# Recognizing the KH domain of ribosomal protein uS3

Strand edges and a hydrophobic helical face, bordered by charged side chains, make up the surface that this binder covers. They belong to the KH type-2 domain of small ribosomal subunit protein uS3 from *Schizosaccharomyces pombe*. The 88-residue minibinder pairs its single strand with target strands on both sides and lays three helices against the surrounding surface.

Target sequence: LNEFFTRELSEEGYSGCEVRVTPSRSEIIIRATHTQDVLGEKGRRIRELTALVQKRFKFAENTVELYAEKVQ

Starting binder: GNTVIITLRVKSPKLFRKLLEATRRLLDFLARLAKNAGESDEDEDRALDRFVESLIERYEDNPEVVFTILQILQAFADAADDDAAANQ

Every judgment of binding here derives from a predicted interface, so structures and outcomes alike are computed, not measured. Each round alters the template, meaning the best design so far. Target residues are always labelled as such, and all others are the binder's.

## The first two helices and the amino terminus

Round 1 makes Phe16→Val + Asp28→Glu + Leu30→Arg + Asp41→Ala. Phe16 rests on target Val19, Ser26 and Ile28, and Leu30 on target Tyr14 and Leu39. Asp28 pairs with target Arg7, and the Asp41 backbone bonds to target Lys42. The set is predicted to be tolerated, and the template stays. Val16 only grazes its site, Glu28 loses the salt bridge and Arg30 shifts to target Thr35. New bonds from Lys11 to target Thr63 and Glu65 may compensate.

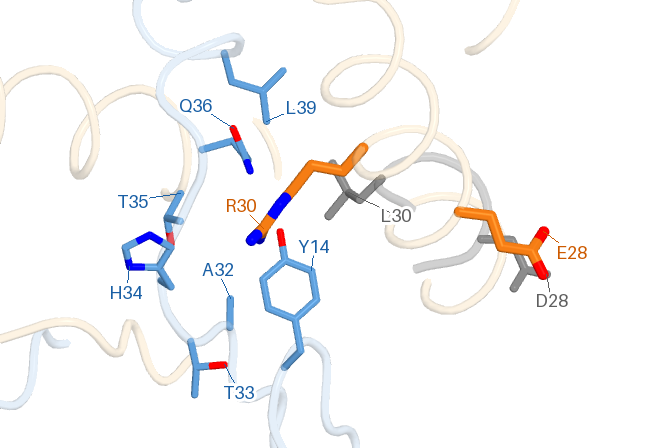
Leu30→Arg + Asp28→Glu, with old side chains gray, new ones orange, and target residues including Tyr14, Thr35 and Leu39 blue. Dashes in these pictures mark polar contacts in a single prediction; the discussion ignores those that don't recur across predictions.

Round 2 tries Asn2→Ser + Leu30→Met, replacing the same leucine and a loop residue lying against target Lys70 and Gln72. Predicted affinity rises, and this becomes the template. Ser2 retains target Lys70, Met30 brushes its surroundings, and Asp81 gains a hydrogen bond to the backbone of target Glu41. The contacts do not reveal which change helps.

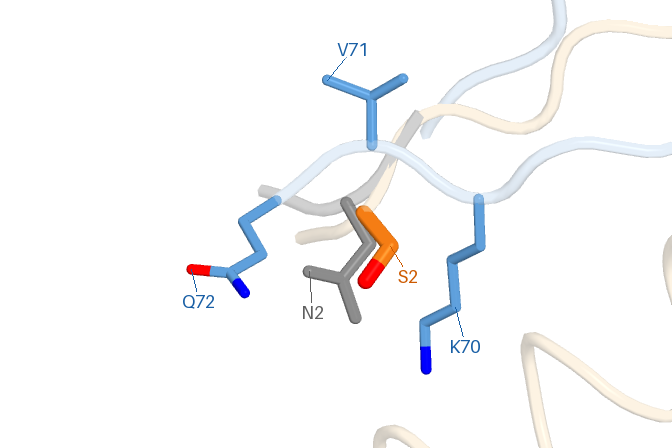
Asn2→Ser beside target Lys70, Val71 and Gln72.

In round 3, Asp41→Ser + Leu48→Ile alters the second helix, where Asp41 now lacks a steady partner and Leu48 meets target Arg45 and Leu49. The ranking holds level, so neither is kept. Both new residues engage target Lys42, perhaps offsetting the lost leucine contacts.

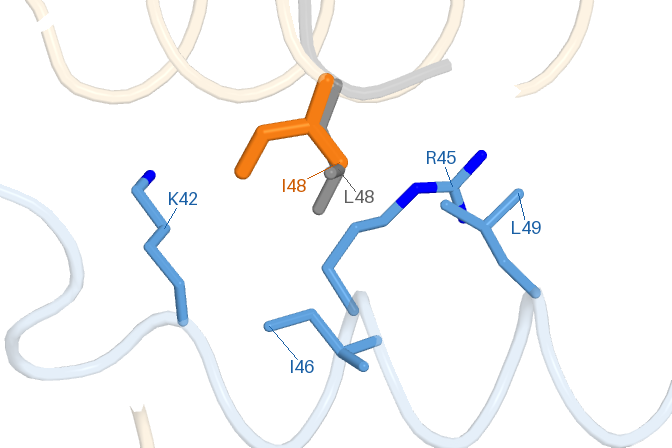
Leu48→Ile among target Lys42, Arg45, Ile46 and Leu49.

Round 4 brings Glu44→Arg + Asp82→Glu. Glu44 forms a salt bridge with target Lys42, while Asp82 hardly reaches target Lys70. Predicted affinity is essentially unchanged, and the template stands. Arg44 forfeits its bridge, but Asp41 takes it over and Glu82 pairs with target Lys70, suggesting that these charge pairs are exchangeable.

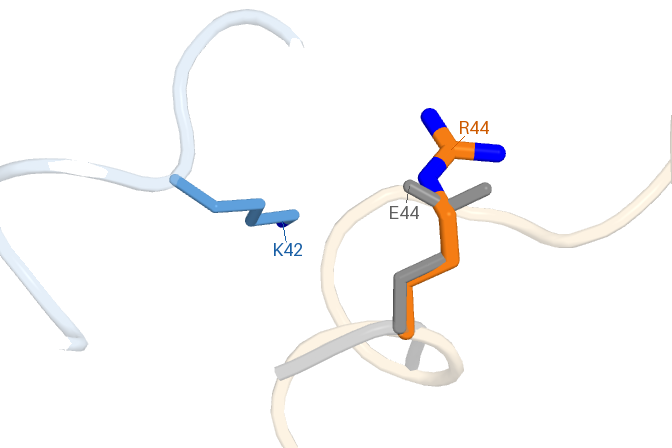
Glu44→Arg next to target Lys42.

## The paired strand and the hydrophobic face

Round 5 combines Val4→Ile + Leu70→Asp. Val4 pairs through its backbone with target Ala32, and Leu70, in the third helix, sits against target Leu49, Thr50 and Val53. The variant ranks far worse. No reliable binding arrangement emerges. Burying a carboxylate in a nonpolar patch is a likely cause, although the changes are not separated.

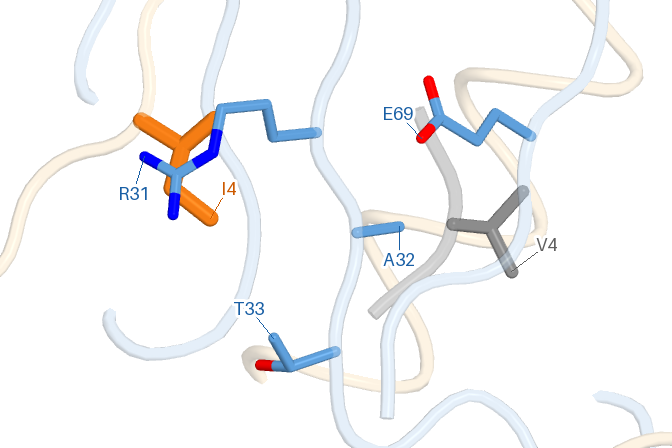
Val4→Ile, laid onto the earlier design's pose, near target Arg31, Ala32, Thr33 and Glu69.

Round 6 introduces Glu44→Tyr + Leu73→Trp + Phe76→Ser + Asp81→Ile. Leu73 contacts target Leu39 and Ile46, and Phe76 covers target Ala32, Thr35 and Leu39. The acids bond to target Lys42 and Glu41, respectively. Predicted affinity falls steeply. Trp73 keeps the leucine's partners, but Ser76 scarcely reaches its patch and the acids' bonds vanish. Both losses plausibly contribute.

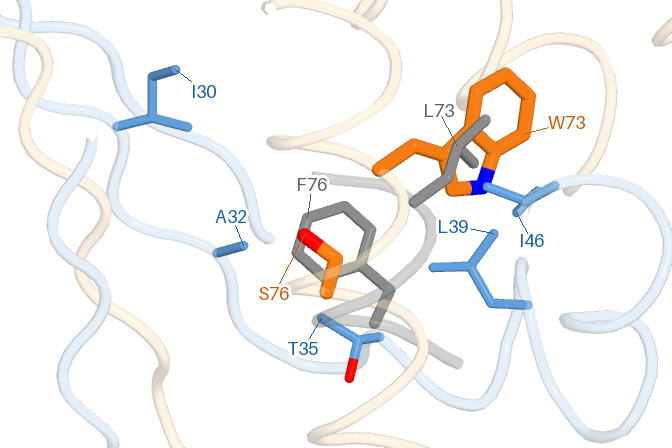
Phe76→Ser + Leu73→Trp with target Ala32, Thr35, Leu39 and Ile46.

Round 7 tests Thr3→Tyr + Val10→Leu + Asp49→Glu + Glu60→Arg. On the strand, Thr3 touches target Thr33 and Val10 touches target Val64. Asp49 pairs with target Arg45, and Glu60 has no regular partner. This design ranks worse. Strand pairing and the salt bridge survive, Tyr3 leans onto target Val71, and Leu10 turns toward target Ser26. Reduced coverage of target Val64 may matter, but the cause is unclear.

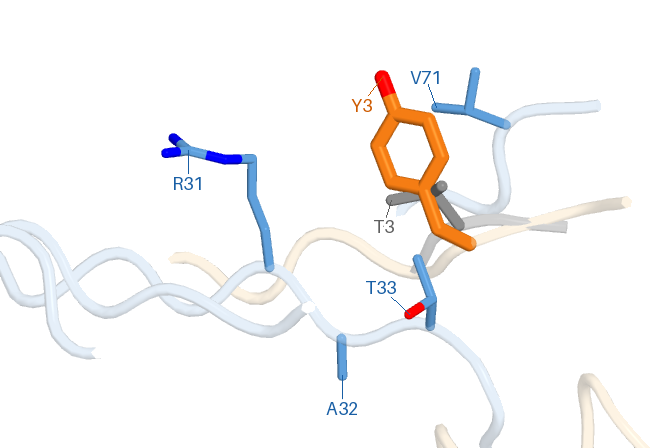
Thr3→Tyr alongside target Thr33 and Val71.

Round 8 applies Leu27→Arg + Phe76→Trp. Leu27, in the first helix, meets target Cys17, while Phe76 occupies the patch around target Ala32. The pair is predicted to be damaging. Arg27 adds target Val19 and Trp76 extends to target Cys17 and Ile30, yet Ala80 and Asp81 lose contacts. Charge in nonpolar surroundings, or an oversized ring, could outweigh the extra packing.

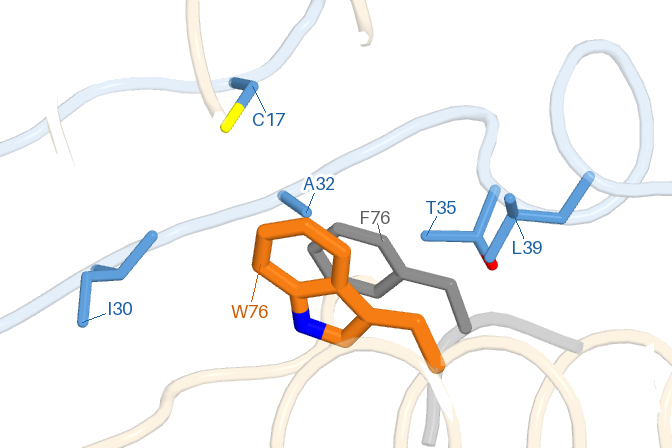
Phe76→Trp amid target Cys17, Ile30, Ala32, Thr35 and Leu39.

Round 9 makes Ile5→Leu + Leu8→Asn + Leu20→Val + Leu33→Val. Ile5 pairs with the backbone of target Glu69, and Leu8 nestles among target Ile28, Val64 and Leu66. Leu20 touches target Val19 and Ile28, and Leu33 target Val38. A large fall in predicted affinity follows. The conservative replacements keep or extend their contacts, whereas Asn8 keeps its backbone bond to target Ile28 but loses the packing. A polar amide in this hydrophobic cluster is the leading suspect.

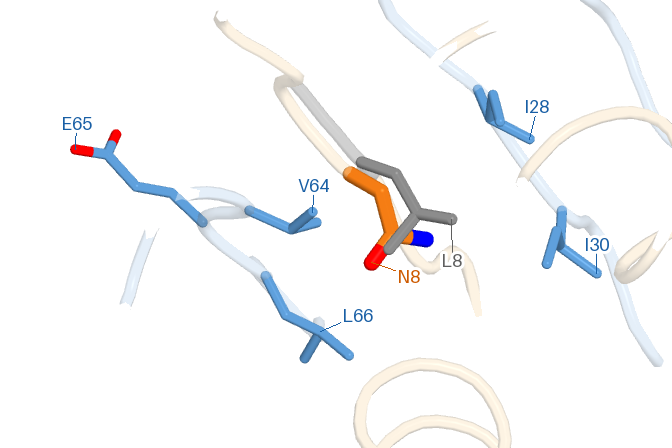
Leu8→Asn facing target Ile28, Val64 and Leu66.

## Along the third helix

Round 10 joins Leu48→Tyr + Phe67→Tyr + Leu70→Ser + Leu73→Tyr. Phe67 lies against target Thr50, Gln54 and Phe59, and the leucines cover the helical face that includes target Ile46, Leu49 and Val53. The result ranks much worse. Ser70 retains only target Leu49, which Tyr48 releases, and Tyr67 shifts toward target Val53. Added hydroxyls and altered shapes probably fit this greasy surface poorly.

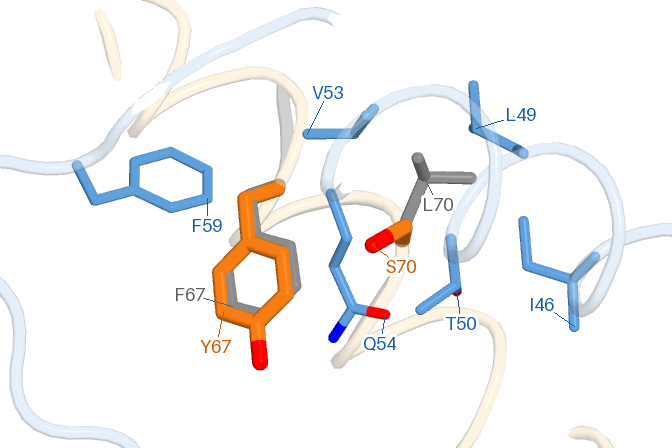
Phe67→Tyr + Leu70→Ser opposite target Leu49, Thr50, Val53, Gln54 and Phe59.

Round 11 carries Ile6→Val + Ile56→Val + Phe67→Arg + Ala77→Val. Besides Phe67, this affects Ile6 on target Leu66 and Ala68, Ile56 on target Val53 and Phe57, and Ala77 near target Leu39. Predicted affinity falls. Val77 gains packing, but Val6 and Val56 shed some, and Arg67 keeps only target Phe59. Thinner hydrophobic coverage is a reasonable explanation.

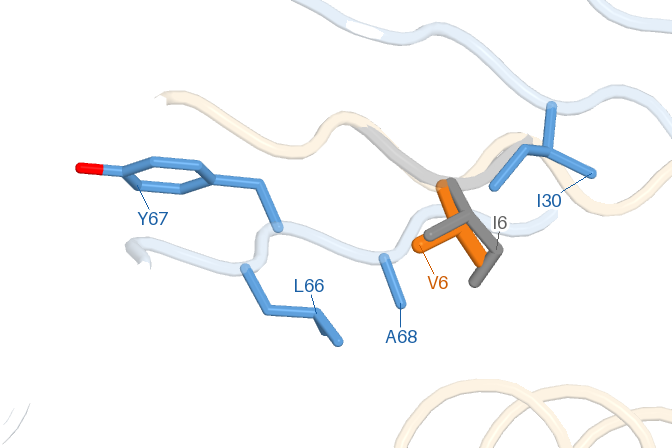
Ile6→Val with target Ile30, Leu66 and Ala68.

In round 12, Val10→Ile + Ala75→Ile enlarges one residue touching target Val64 and another skimming target Ala68. The changes are predicted to be tolerated but are not carried forward. Ile10 moves to target Ile28, and Ile75 takes over target Ala68 from Ile6, apparently an even trade.

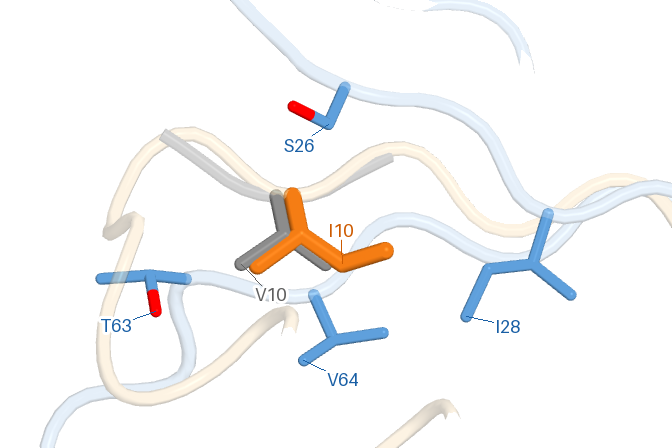
Val10→Ile near target Ser26, Ile28 and Val64.

Round 13 tries Gln74→Met + Ala77→Met. Gln74 rests on target Ile46, and Ala77 only just reaches the surface around target Gly43. The design ranks worse. Met74 adds target Arg47 and Met77 spreads across target Leu39, Glu41, Gly43 and Ile46, but Gln71, Ala80 and Asp81 lose their earlier partners. The bulk may displace the helix, despite new salt bridges to target Arg47.

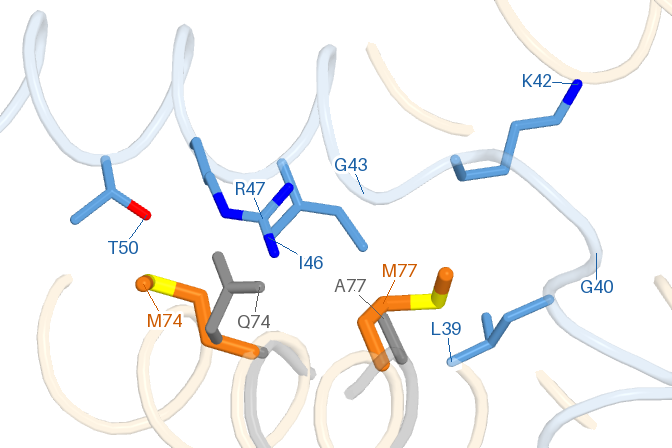
Ala77→Met + Gln74→Met over target Leu39, Gly43, Ile46 and Arg47.

Round 14 pairs Val10→Ile + Phe67→Gly, revisiting the contacts with target Val64 and with target Thr50, Gln54 and Phe59. The combination is predicted to be damaging. Ile10 touches target Ile28 and Val64, while Gly67 makes only faint contact with target Phe59. Since Ile10 is tolerated in round 12, the missing ring is the probable cause.

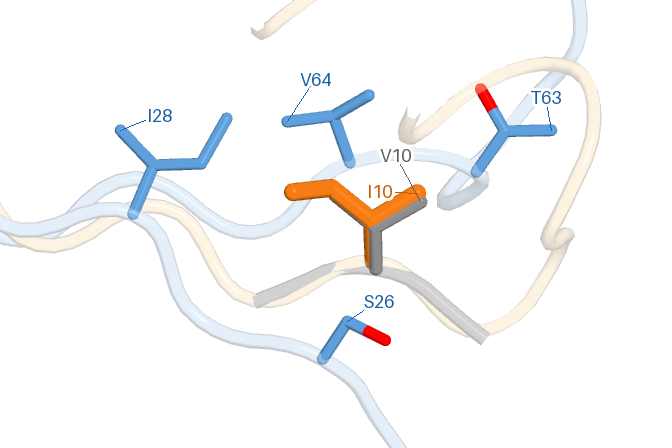
Val10→Ile with target Ser26, Ile28, Thr63 and Val64.

## The strand and its polar neighbors

Round 15 introduces Arg9→Tyr + Ala31→Gly + Ile56→Val + Gln71→Arg. Arg9 bridges to target Glu27 but sits near the like-charged target Arg25. Ala31 has no stable contact, Ile56 meets target Val53 and Phe57, and Gln71 touches target Leu66. The variant ranks better and becomes the template. Tyr9 lies across target Arg25, Glu27 and Glu65, and Arg71 hydrogen-bonds to target Asn62 and the backbone of target Val64. Val56 adds target Arg56, while Gly31 makes only glancing contact. Relieved repulsion and new hydrogen bonds may both help, but no change is isolated.

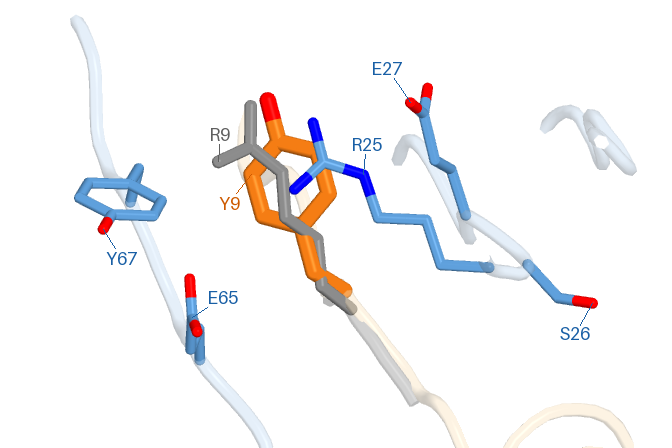
Arg9→Tyr beside target Arg25, Glu27, Glu65 and Tyr67.

Round 16 applies Thr3→Phe + Asp28→Thr + Asp49→Gly + Leu70→Tyr. Thr3 hydrogen-bonds to target Thr33, the aspartates pair with target Arg7 and Arg45, and Leu70 contacts target Thr50 and Val53. Predicted affinity falls sharply. The rings find packing partners, but the threonine's side-chain bond and the aspartates' bridges disappear. Those losses, or a poor fit of tyrosine in the leucine's site, could be responsible.

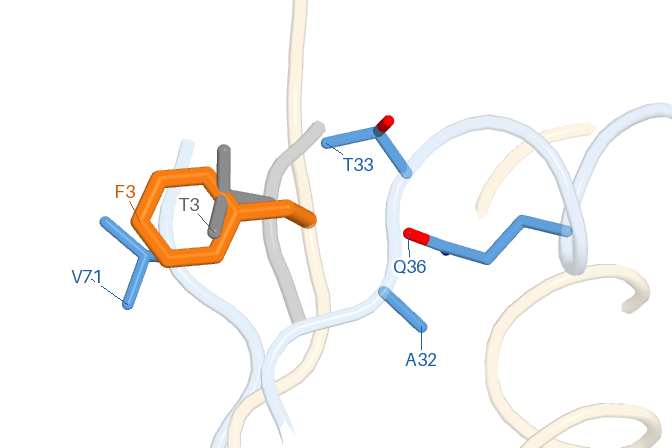
Thr3→Phe among target Ala32, Thr33, Gln36 and Val71.

Round 17 makes Ile5→Ser + Tyr9→Gly. Their backbones pair with target Glu69 and Glu65, respectively, and the tyrosine also covers target Arg25 and Glu27. This variant ranks worse. Backbone pairing persists, but the ring's contacts go. Serine and glycine also favor strand structure less, which may add to the cost.

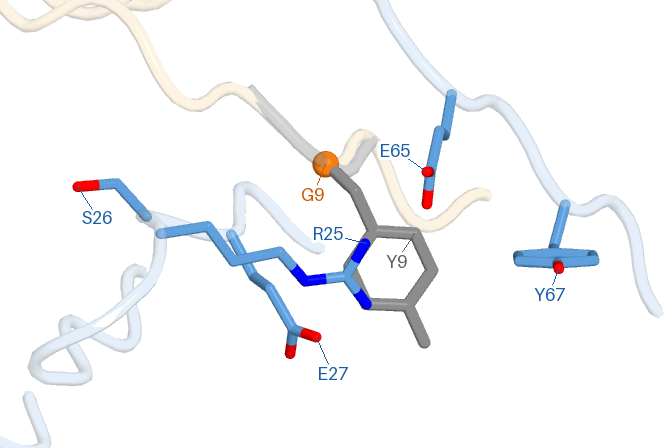
Tyr9→Gly near target Arg25, Glu27 and Glu65.

## The interface as a whole

The best design is the round 15 template, carrying Asn2→Ser + Arg9→Tyr + Leu30→Met + Ala31→Gly + Ile56→Val + Gln71→Arg. It ranks far better than the starting binder, and its interface is predicted with confidence.

Final binder: GSTVIITLYVKSPKLFRKLLEATRRLLDFMGRLAKNAGESDEDEDRALDRFVESLVERYEDNPEVVFTILRILQAFADAADDDAAANQ

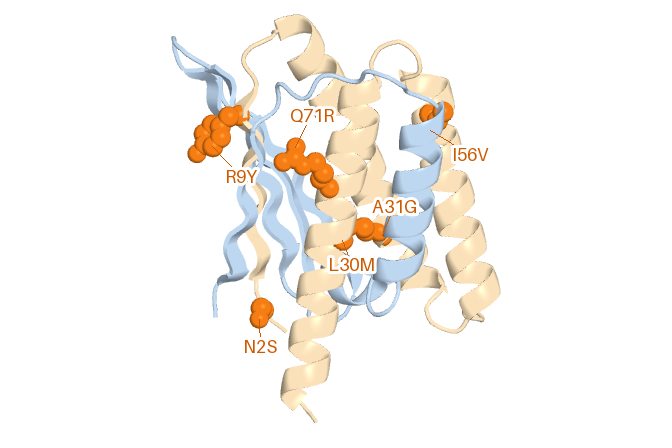
The final complex, with the target pale blue, the binder pale orange and side chains that differ from the start as orange spheres.

Because every round combines changes, preferences at single positions remain inferences. The predictions favor a strand paired on both sides, with hydrophobic Ile6 and Leu8 facing target Ile28, Ile30 and Leu66. They favor tyrosine at position 9 and accept valine or isoleucine at position 10.

On the third helix, they favor closely fitted nonpolar residues (Phe67, Leu70, Leu73 and Phe76), with a long hydrogen-bond donor at position 71. Acids facing target Arg7 and Arg45 appear worth keeping, although the first bridge is lost without penalty in round 1. Positions 41, 44 and 82 allow more freedom.

The predictions argue against polar or charged replacements at positions 8 and 70, removing the ring at 67 or 76, and aromatics at 3. They also disfavor extra bulk at 73, 74, 76 and 77, where touching more of the target does not bring higher predicted affinity.